Editing a nanobody against an HTH HARE-type domain-containing protein

The target is a bacterial HTH HARE-type domain-containing protein: MSEEISRDVILDVLEAMLSSGLRAVREAKRAAGTAPLRRRSPRKKSNIKLVEDILKAANQPLHVNDIIARAETDYGVQLRRESIVSALTKKVLERKVFRRTGRNEFALLEAEEK

The starting nanobody, numbered sequentially along its chain, is: QVQLQESGGGLVQAGGSLRLSCAASGTLSDDYISGWYRQAPGKQREWVAGIDEGGITAYADFVKGRFTISRDNAKNTVFLQMNSLKPEDTAVYYCNREEFSGGKTRDPWGKGTQVTVSS

Folding the sequences together gives this model.
């Protein structure tokens, strides 16, 4: 009975269990998040701030369709595609907040490291 | 590597027009965004206008319809047509170009081109 084989099996089981648990937690958070809970922020608006938060949470570039989907799923906000593409593109062109990583793909603008 | 050259600046009376050019050379693609910025003495560099890879444009509020950004990809050149110029438009104008299909993000500020608007 090899310890190496036993360890691999144990790790696979743990990975499956953690993945299932994470999915269940995410489902519970989505349900609670769609429950009328929270004001998302004491500040009014900003669809730009919402997208910034989405991209921070994703920690990777996202296509605008994915951004819109996450806004609805995770925040209960419906973004209009043409309005949000226009707003994001303007920020990208101004070199503020966001950068363009591909056609209709956006990421956070990298902070200067110094 | 991409190199940019601004040109077209000069001295002009208020109400006049200038057309700035930003010629790009090197290994280029059409998957880029580009913009014009300006910096007056003692002030921070500020964004003026931008154009994305699909031709969508945006302008700073102070432009108020006086400037038009455009491009000619056959010539690898981005333009800024400036009409109805005012003395407060006096600045050094810089362009940039960011190609995202090549994986590079760089902030290449050249020497710029001086625009001086006399009253």

All structures and binding outcomes here are computed predictions, not measurements.

What happens when the binder takes isoleucine 33 to leucine and threonine 105 to isoleucine? Ile33, in CDR1, rests against target Leu93, while Thr105, in CDR3, has no steady partner.

The modelled interaction gets stronger, and both edits are kept. Leu33 holds on to target Leu93 and also reaches Arg100, while the binder's Ile105 makes no lasting contact. Leucine's shape may span the gap better, though neither edit is tested alone.

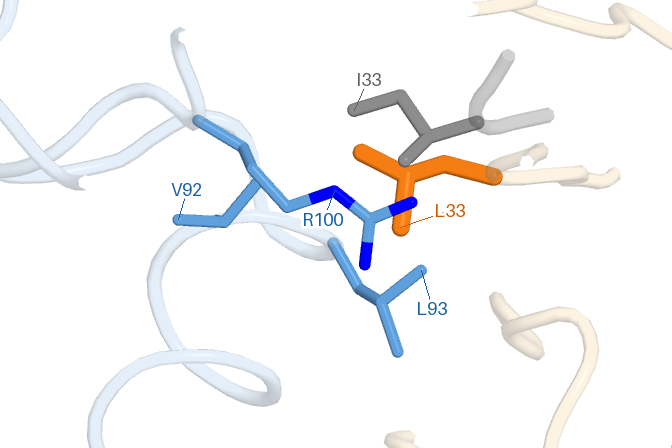
Isoleucine 33 to leucine, with the old side chain gray, the new one orange, and target Val92, Leu93 and Arg100 blue. In every panel, a dashed line is a polar contact in that particular model; the discussion ignores those that don't recur across predictions.

In CDR2, Glu53 forms salt bridges with target Arg100 and Arg103, and in CDR3, Asn96 hydrogen-bonds to target Arg95. How does the design fare with glutamate 53 to tryptophan and asparagine 96 to aspartate?

It ranks worse than the best design so far. Asp96 gains a salt bridge to target Arg95, but Trp53 only grazes the arginines that glutamate held. The lost charge pairing probably outweighs the new one.

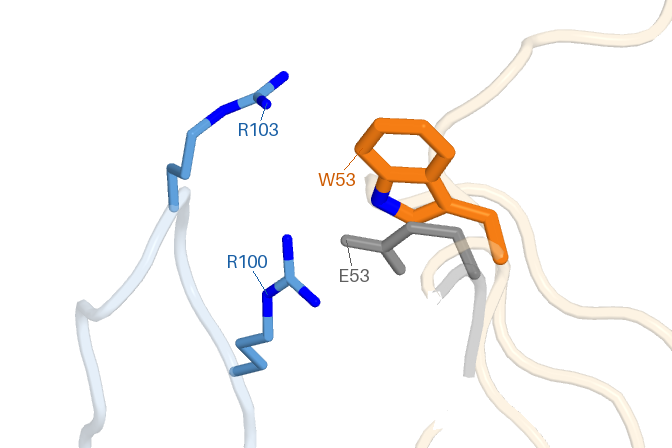
Glutamate 53 to tryptophan, beside target Arg100 and Arg103.

What comes of isoleucine 51 to tryptophan and isoleucine 56 to tyrosine, both in CDR2? Ile51 just brushes target Leu93, and Ile56 lies against target Thr89 and Lys90.

The pair is predicted to diminish binding sharply. The binder shifts, leaving Tyr56 against target Glu82 and Trp51 skimming target Thr89, and Glu53 loses its salt bridge to target Arg103. The rings may be too bulky for the earlier fit.

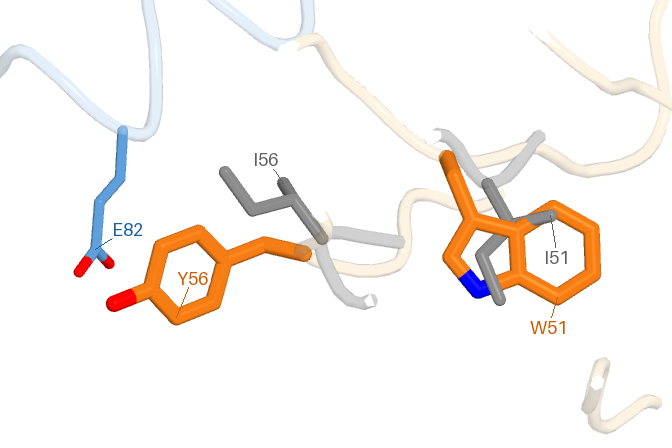
Isoleucine 56 to tyrosine and isoleucine 51 to tryptophan, with target Glu82 and the old binder overlaid on the new pose.

The binder's Ile51 lightly touches target Leu93, and Gly103 in CDR3 does the same with target Thr101. What follows from isoleucine 51 to proline and glycine 103 to methionine?

The variant ranks far worse. It cannot be placed reliably on the target, so contacts offer no explanation. Proline might disturb the strand leading into CDR2, or methionine might restrict a flexible CDR3 turn.

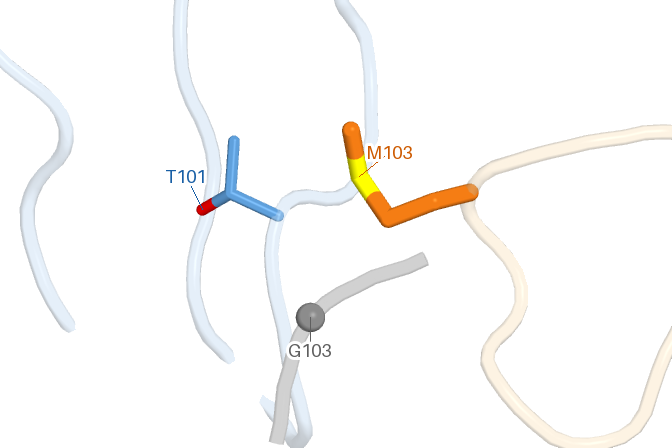
Glycine 103 to methionine near target Thr101, overlaid on the earlier pose.

How does the interface respond to aspartate 31 to isoleucine and glycine 54 to aspartate? Asp31 in CDR1 pairs with target Arg100 and leans on Arg103, while Gly54 in CDR2 has no stable contact.

The ranking stays about level, and neither edit is kept. In a shifted pose, Ile31 still leans on target Arg103, while Asp54 forms a salt bridge with that arginine and a hydrogen bond with target Asn104. Gaining an acid here may offset losing one nearby.

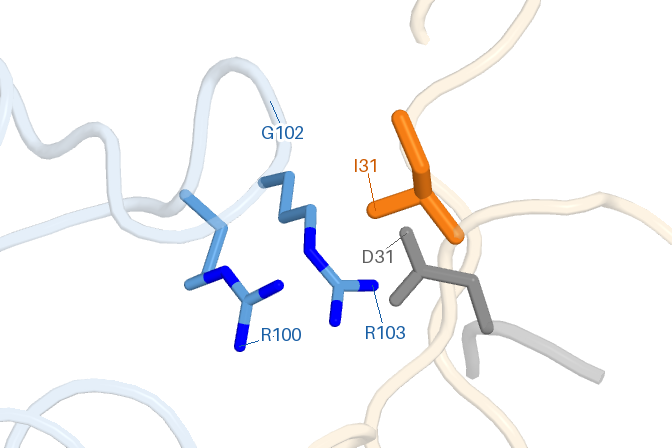
Aspartate 31 to isoleucine, with target Arg100, Gly102 and Arg103.

Gly50 in CDR2 and Gly103 in CDR3 make only faint contact, with target Leu93 and Thr101 respectively. What is the effect of glycine 50 to leucine and glycine 103 to isoleucine?

The modelled interaction gets much weaker, and no dependable pose emerges. A side chain at position 50 could crowd target Leu93, although the CDR3 edit could also be responsible.

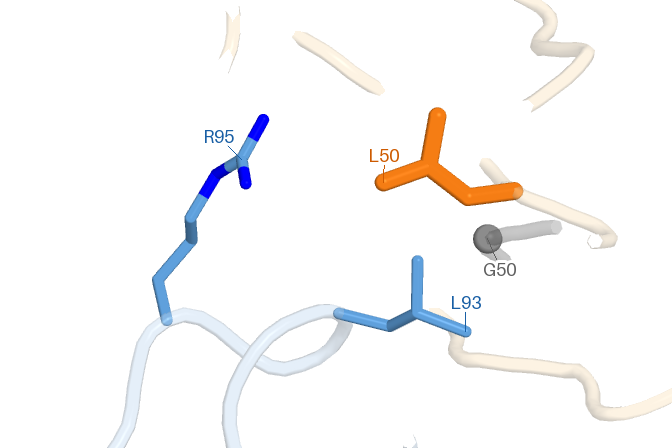
Glycine 50 to leucine, near target Leu93 and Arg95.

This round combines phenylalanine 100 to tyrosine with glycine 102 to serine, both in CDR3. Given that Phe100 sits against target Arg100 and the glycine skims target Thr101, where does the variant rank?

It ranks about the same and is not carried forward. Tyr100 extends across target Arg100, Thr101 and Gly102, and Ser102 grazes target Arg99 and Glu110. The binder's Glu98 gains a salt bridge while Asp31 and Glu53 lose charge pairing, so the changes plausibly cancel.

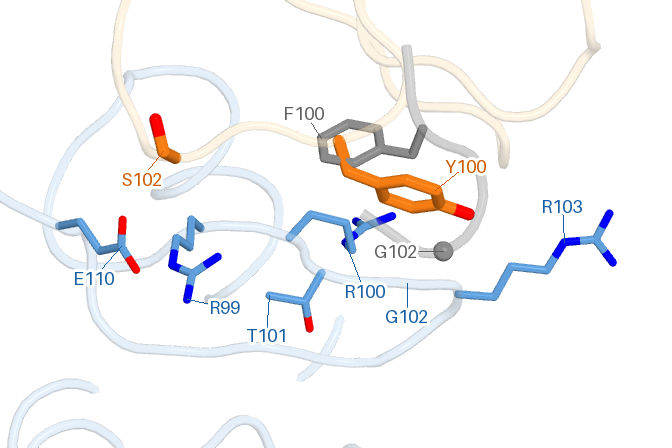
Phenylalanine 100 to tyrosine and glycine 102 to serine near target Arg100, Thr101 and Gly102, with the old binder overlaid on the new pose.

The binder's Leu33 nestles against target Leu93 and Arg100, and Gly50 lies just within reach of the same leucine. What do leucine 33 to glycine and glycine 50 to arginine do?

They are predicted to diminish binding greatly, and the binder's placement becomes uncertain. A likely reading is that they strip away hydrophobic contact while putting a large charged group beside target Leu93.

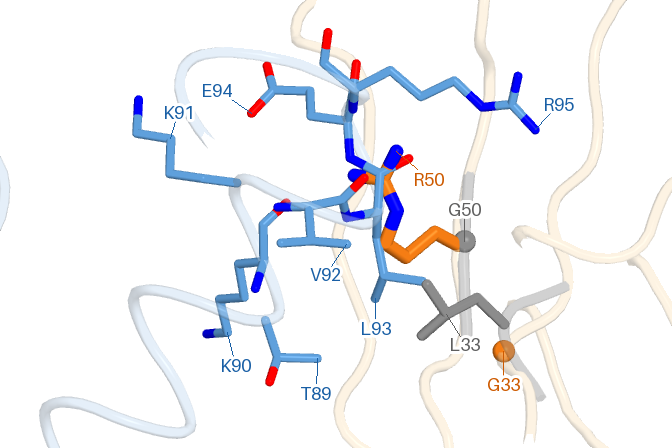
Leucine 33 to glycine and glycine 50 to arginine along target Thr89 through Arg95, overlaid on the earlier pose.

What about glycine 50 to lysine with aspartate 52 to glutamate? In CDR2, Gly50 brushes target Leu93 and Asp52 rests on target Thr89.

This design ranks far worse. Lys50 meets target Leu93, and Glu52 keeps target Thr89 while adding a salt bridge to Arg100. However, framework Trp47 loses its hold on target Leu93, and framework Tyr37 its hydrogen bond to target Arg95. The new contacts seem to displace more valuable ones.

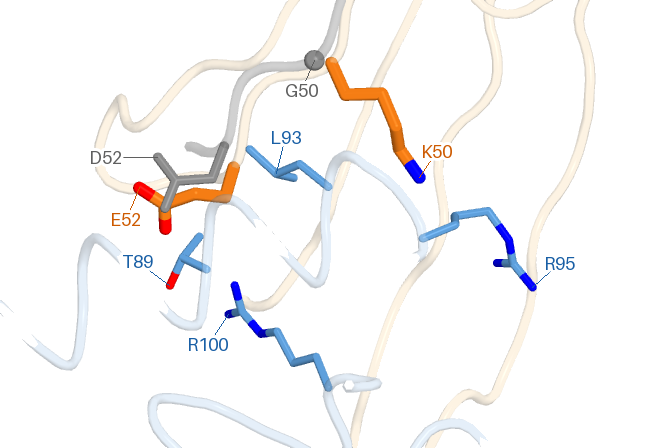
Aspartate 52 to glutamate and glycine 50 to lysine, with target Thr89, Leu93, Arg95 and Arg100.

In CDR1, Asp30 hardly reaches target Arg103, while Leu33 contacts target Leu93 and Arg100. How do aspartate 30 to phenylalanine and leucine 33 to valine compare?

The modelled interaction gets far weaker. Phe30 finds no steady partner, and Val33 retains only target Leu93. The binder also loses Asp31's salt bridge and hydrogen bonds from Tyr37 and Trp47. Valine may be too short, and removing an acid near target Arg103 may add to the cost.

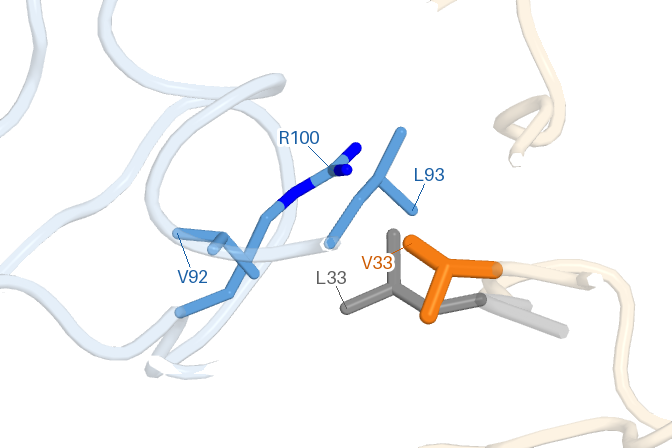
Leucine 33 to valine, with target Val92, Leu93 and Arg100.

The binder's Gly54 has no regular partner, and Asp107 in CDR3 forms a salt bridge with target Arg95. What results from glycine 54 to aspartate and aspartate 107 to tryptophan?

The pair is predicted to boost binding greatly, and both edits join the best design so far. The pose shifts, Asp54 again engages target Arg103 and Asn104, and Trp107 lies across target Val92, Leu93 and Arg95. Covering this largely nonpolar patch while adding an acid beside Arg103 probably explains the gain, though each edit's share is unknown.

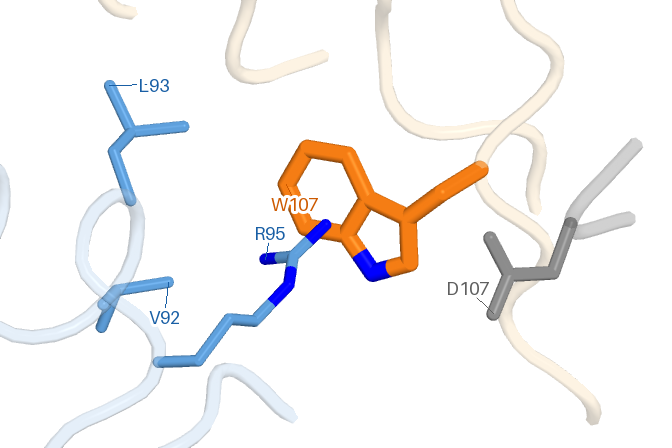
Aspartate 107 to tryptophan, with target Val92, Leu93 and Arg95.

Now Gly35 in CDR1 grazes target Leu93, and Ile105 in CDR3 rests against target Arg100. Where do glycine 35 to aspartate and isoleucine 105 to leucine lead?

The result ranks far worse. Asp35 pairs with target Arg95, but the binder moves, Leu105 has no steady contact, and Leu33 slips off target Thr89 and Val92. A charge beside the hydrophobic patch may disrupt more than its salt bridge repays.

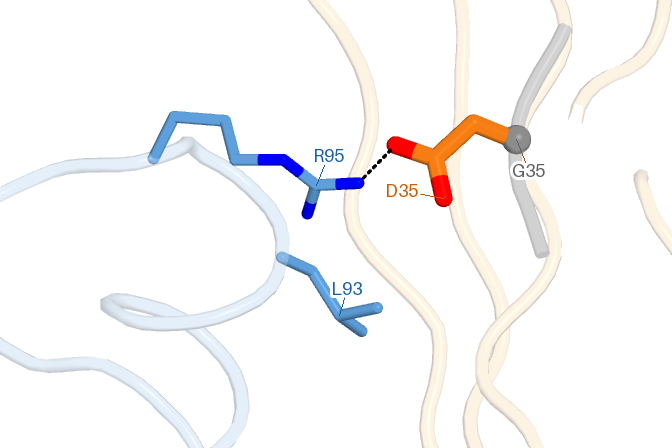
Glycine 35 to aspartate near target Leu93 and Arg95, with the old binder overlaid on the new pose.

What changes with tyrosine 32 to leucine and glutamate 53 to valine? Tyr32 in CDR1 skims target Arg100. Glu53 pairs with that arginine, leans on target Arg103 and hydrogen-bonds to the backbone of target Asn104.

The modelled interaction becomes much weaker. Leu32 remains marginal, Val53 keeps only the contact with target Arg103, and the binder's Asp31 loses its salt bridge there. Valine's inability to replace glutamate's polar bonds is the likeliest cause.

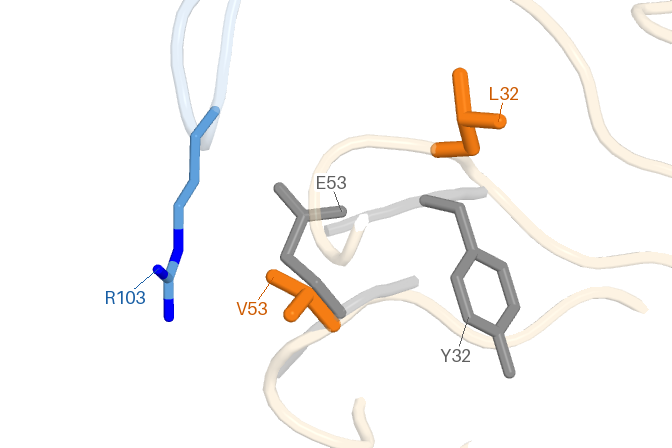
Glutamate 53 to valine and tyrosine 32 to leucine near target Arg103, with the old binder overlaid on the new pose.

The binder's Glu53 engages target Arg100, Arg103 and Asn104, and its Trp107 covers target Val92, Leu93 and Arg95. How does a round of glutamate 53 to aspartate and tryptophan 107 to aspartate turn out?

It ranks worse. Asp53 keeps both arginine contacts but misses the backbone of target Asn104, and Asp107 scarcely reaches target Arg95. Both the shorter acid and the missing ring could contribute.

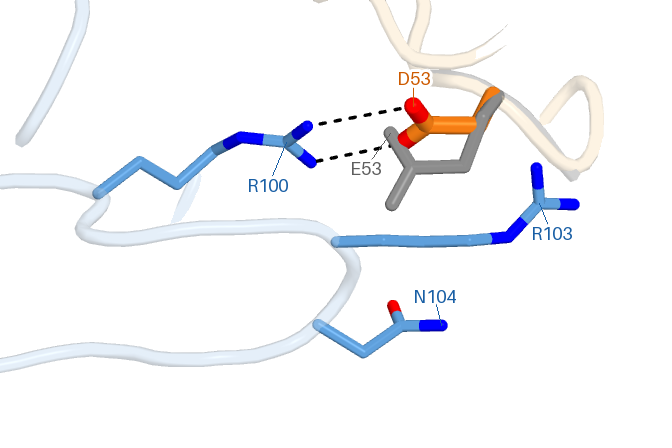
Glutamate 53 to aspartate, with target Arg100, Arg103 and Asn104.

What is expected from aspartate 52 to phenylalanine and aspartate 54 to glutamate in CDR2? Asp52 lightly touches target Val85 and Asn104, while Asp54 bonds with target Arg103 and Asn104.

Predicted binding diminishes steeply, with no trustworthy pose to show why. The ring may not fit at position 52, or the longer acid may misalign the bonds at 54.

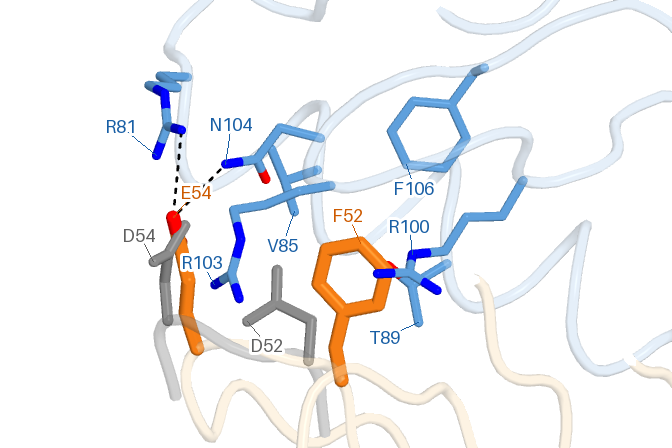
Aspartate 52 to phenylalanine and aspartate 54 to glutamate, near target Val85, Thr89, Arg103 and Asn104.

The binder's Ile56 sits on Glu82, Val85 and Ser86 of the target helix, while Glu53 holds target Arg100, Arg103 and Asn104. What if glutamate 53 to aspartate comes with isoleucine 56 to threonine?

The design ranks far worse. Asp53 again misses target Asn104, Thr56 only brushes target Val85 and Ser86, and the binder's Ala58 and Trp107 lose helix contacts. The drop exceeds that of the other Asp53 variant, suggesting that small, polar threonine serves this helix poorly.

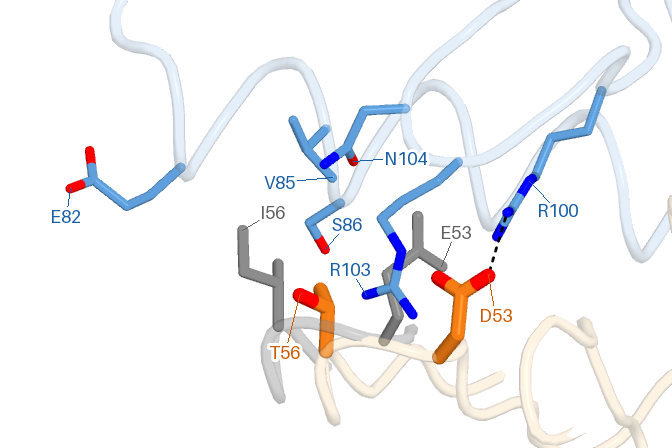
Glutamate 53 to aspartate and isoleucine 56 to threonine, with target Glu82, Val85, Ser86, Arg100, Arg103 and Asn104.

In CDR2, Asp54 bonds with target Arg103 and Asn104, and Ile56 rests on target Glu82, Val85 and Ser86. How do aspartate 54 to tyrosine and isoleucine 56 to methionine fare?

They make the modelled interaction much weaker. Tyr54 offers target Arg103 a hydrogen bond in place of a salt bridge, and Met56 merely skims target Ser86 and Thr89. The binder's Thr57 and Ala58 also release target Ser86. Lost charge and a looser fit probably both matter.

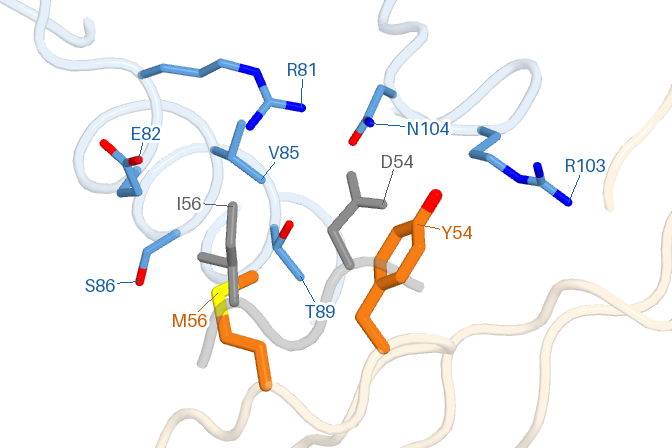
Isoleucine 56 to methionine and aspartate 54 to tyrosine, near target Glu82, Val85, Ser86, Thr89, Arg103 and Asn104.

The best design overall carries isoleucine 33 to leucine, glycine 54 to aspartate, threonine 105 to isoleucine and aspartate 107 to tryptophan. It ranks far better than the start and has a confidently predicted interface. Its sequence is: QVQLQESGGGLVQAGGSLRLSCAASGTLSDDYLSGWYRQAPGKQREWVAGIDEDGITAYADFVKGRFTISRDNAKNTVFLQMNSLKPEDTAVYYCNREEFSGGKIRWPWGKGTQVTVSS

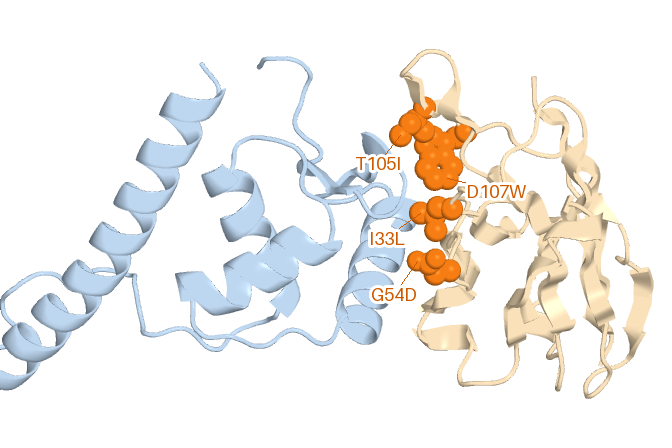
The whole final complex, with the target pale blue, the binder pale orange and side chains that differ from the start as orange spheres.

Although the edits come in pairs, leaving individual roles inferred, the predictions favor hydrophobic cover around target Val92 and Leu93, supplied by the binder's Leu33 and Trp107 alongside framework Tyr37 and Trp47. They also favor acids facing target Arg100 and Arg103, particularly Glu53 and Asp54 with support from Asp31, and isoleucine at binder position 56 against the target helix.

They disfavor designs that replace the binder's glycines at 35 or 50 beside target Leu93, shorten Leu33, remove the acid at 53 or 54, or put large rings at 51, 52 or 56. An added salt bridge appears to be a poor trade when it loosens the packing around the target's hydrophobic patch.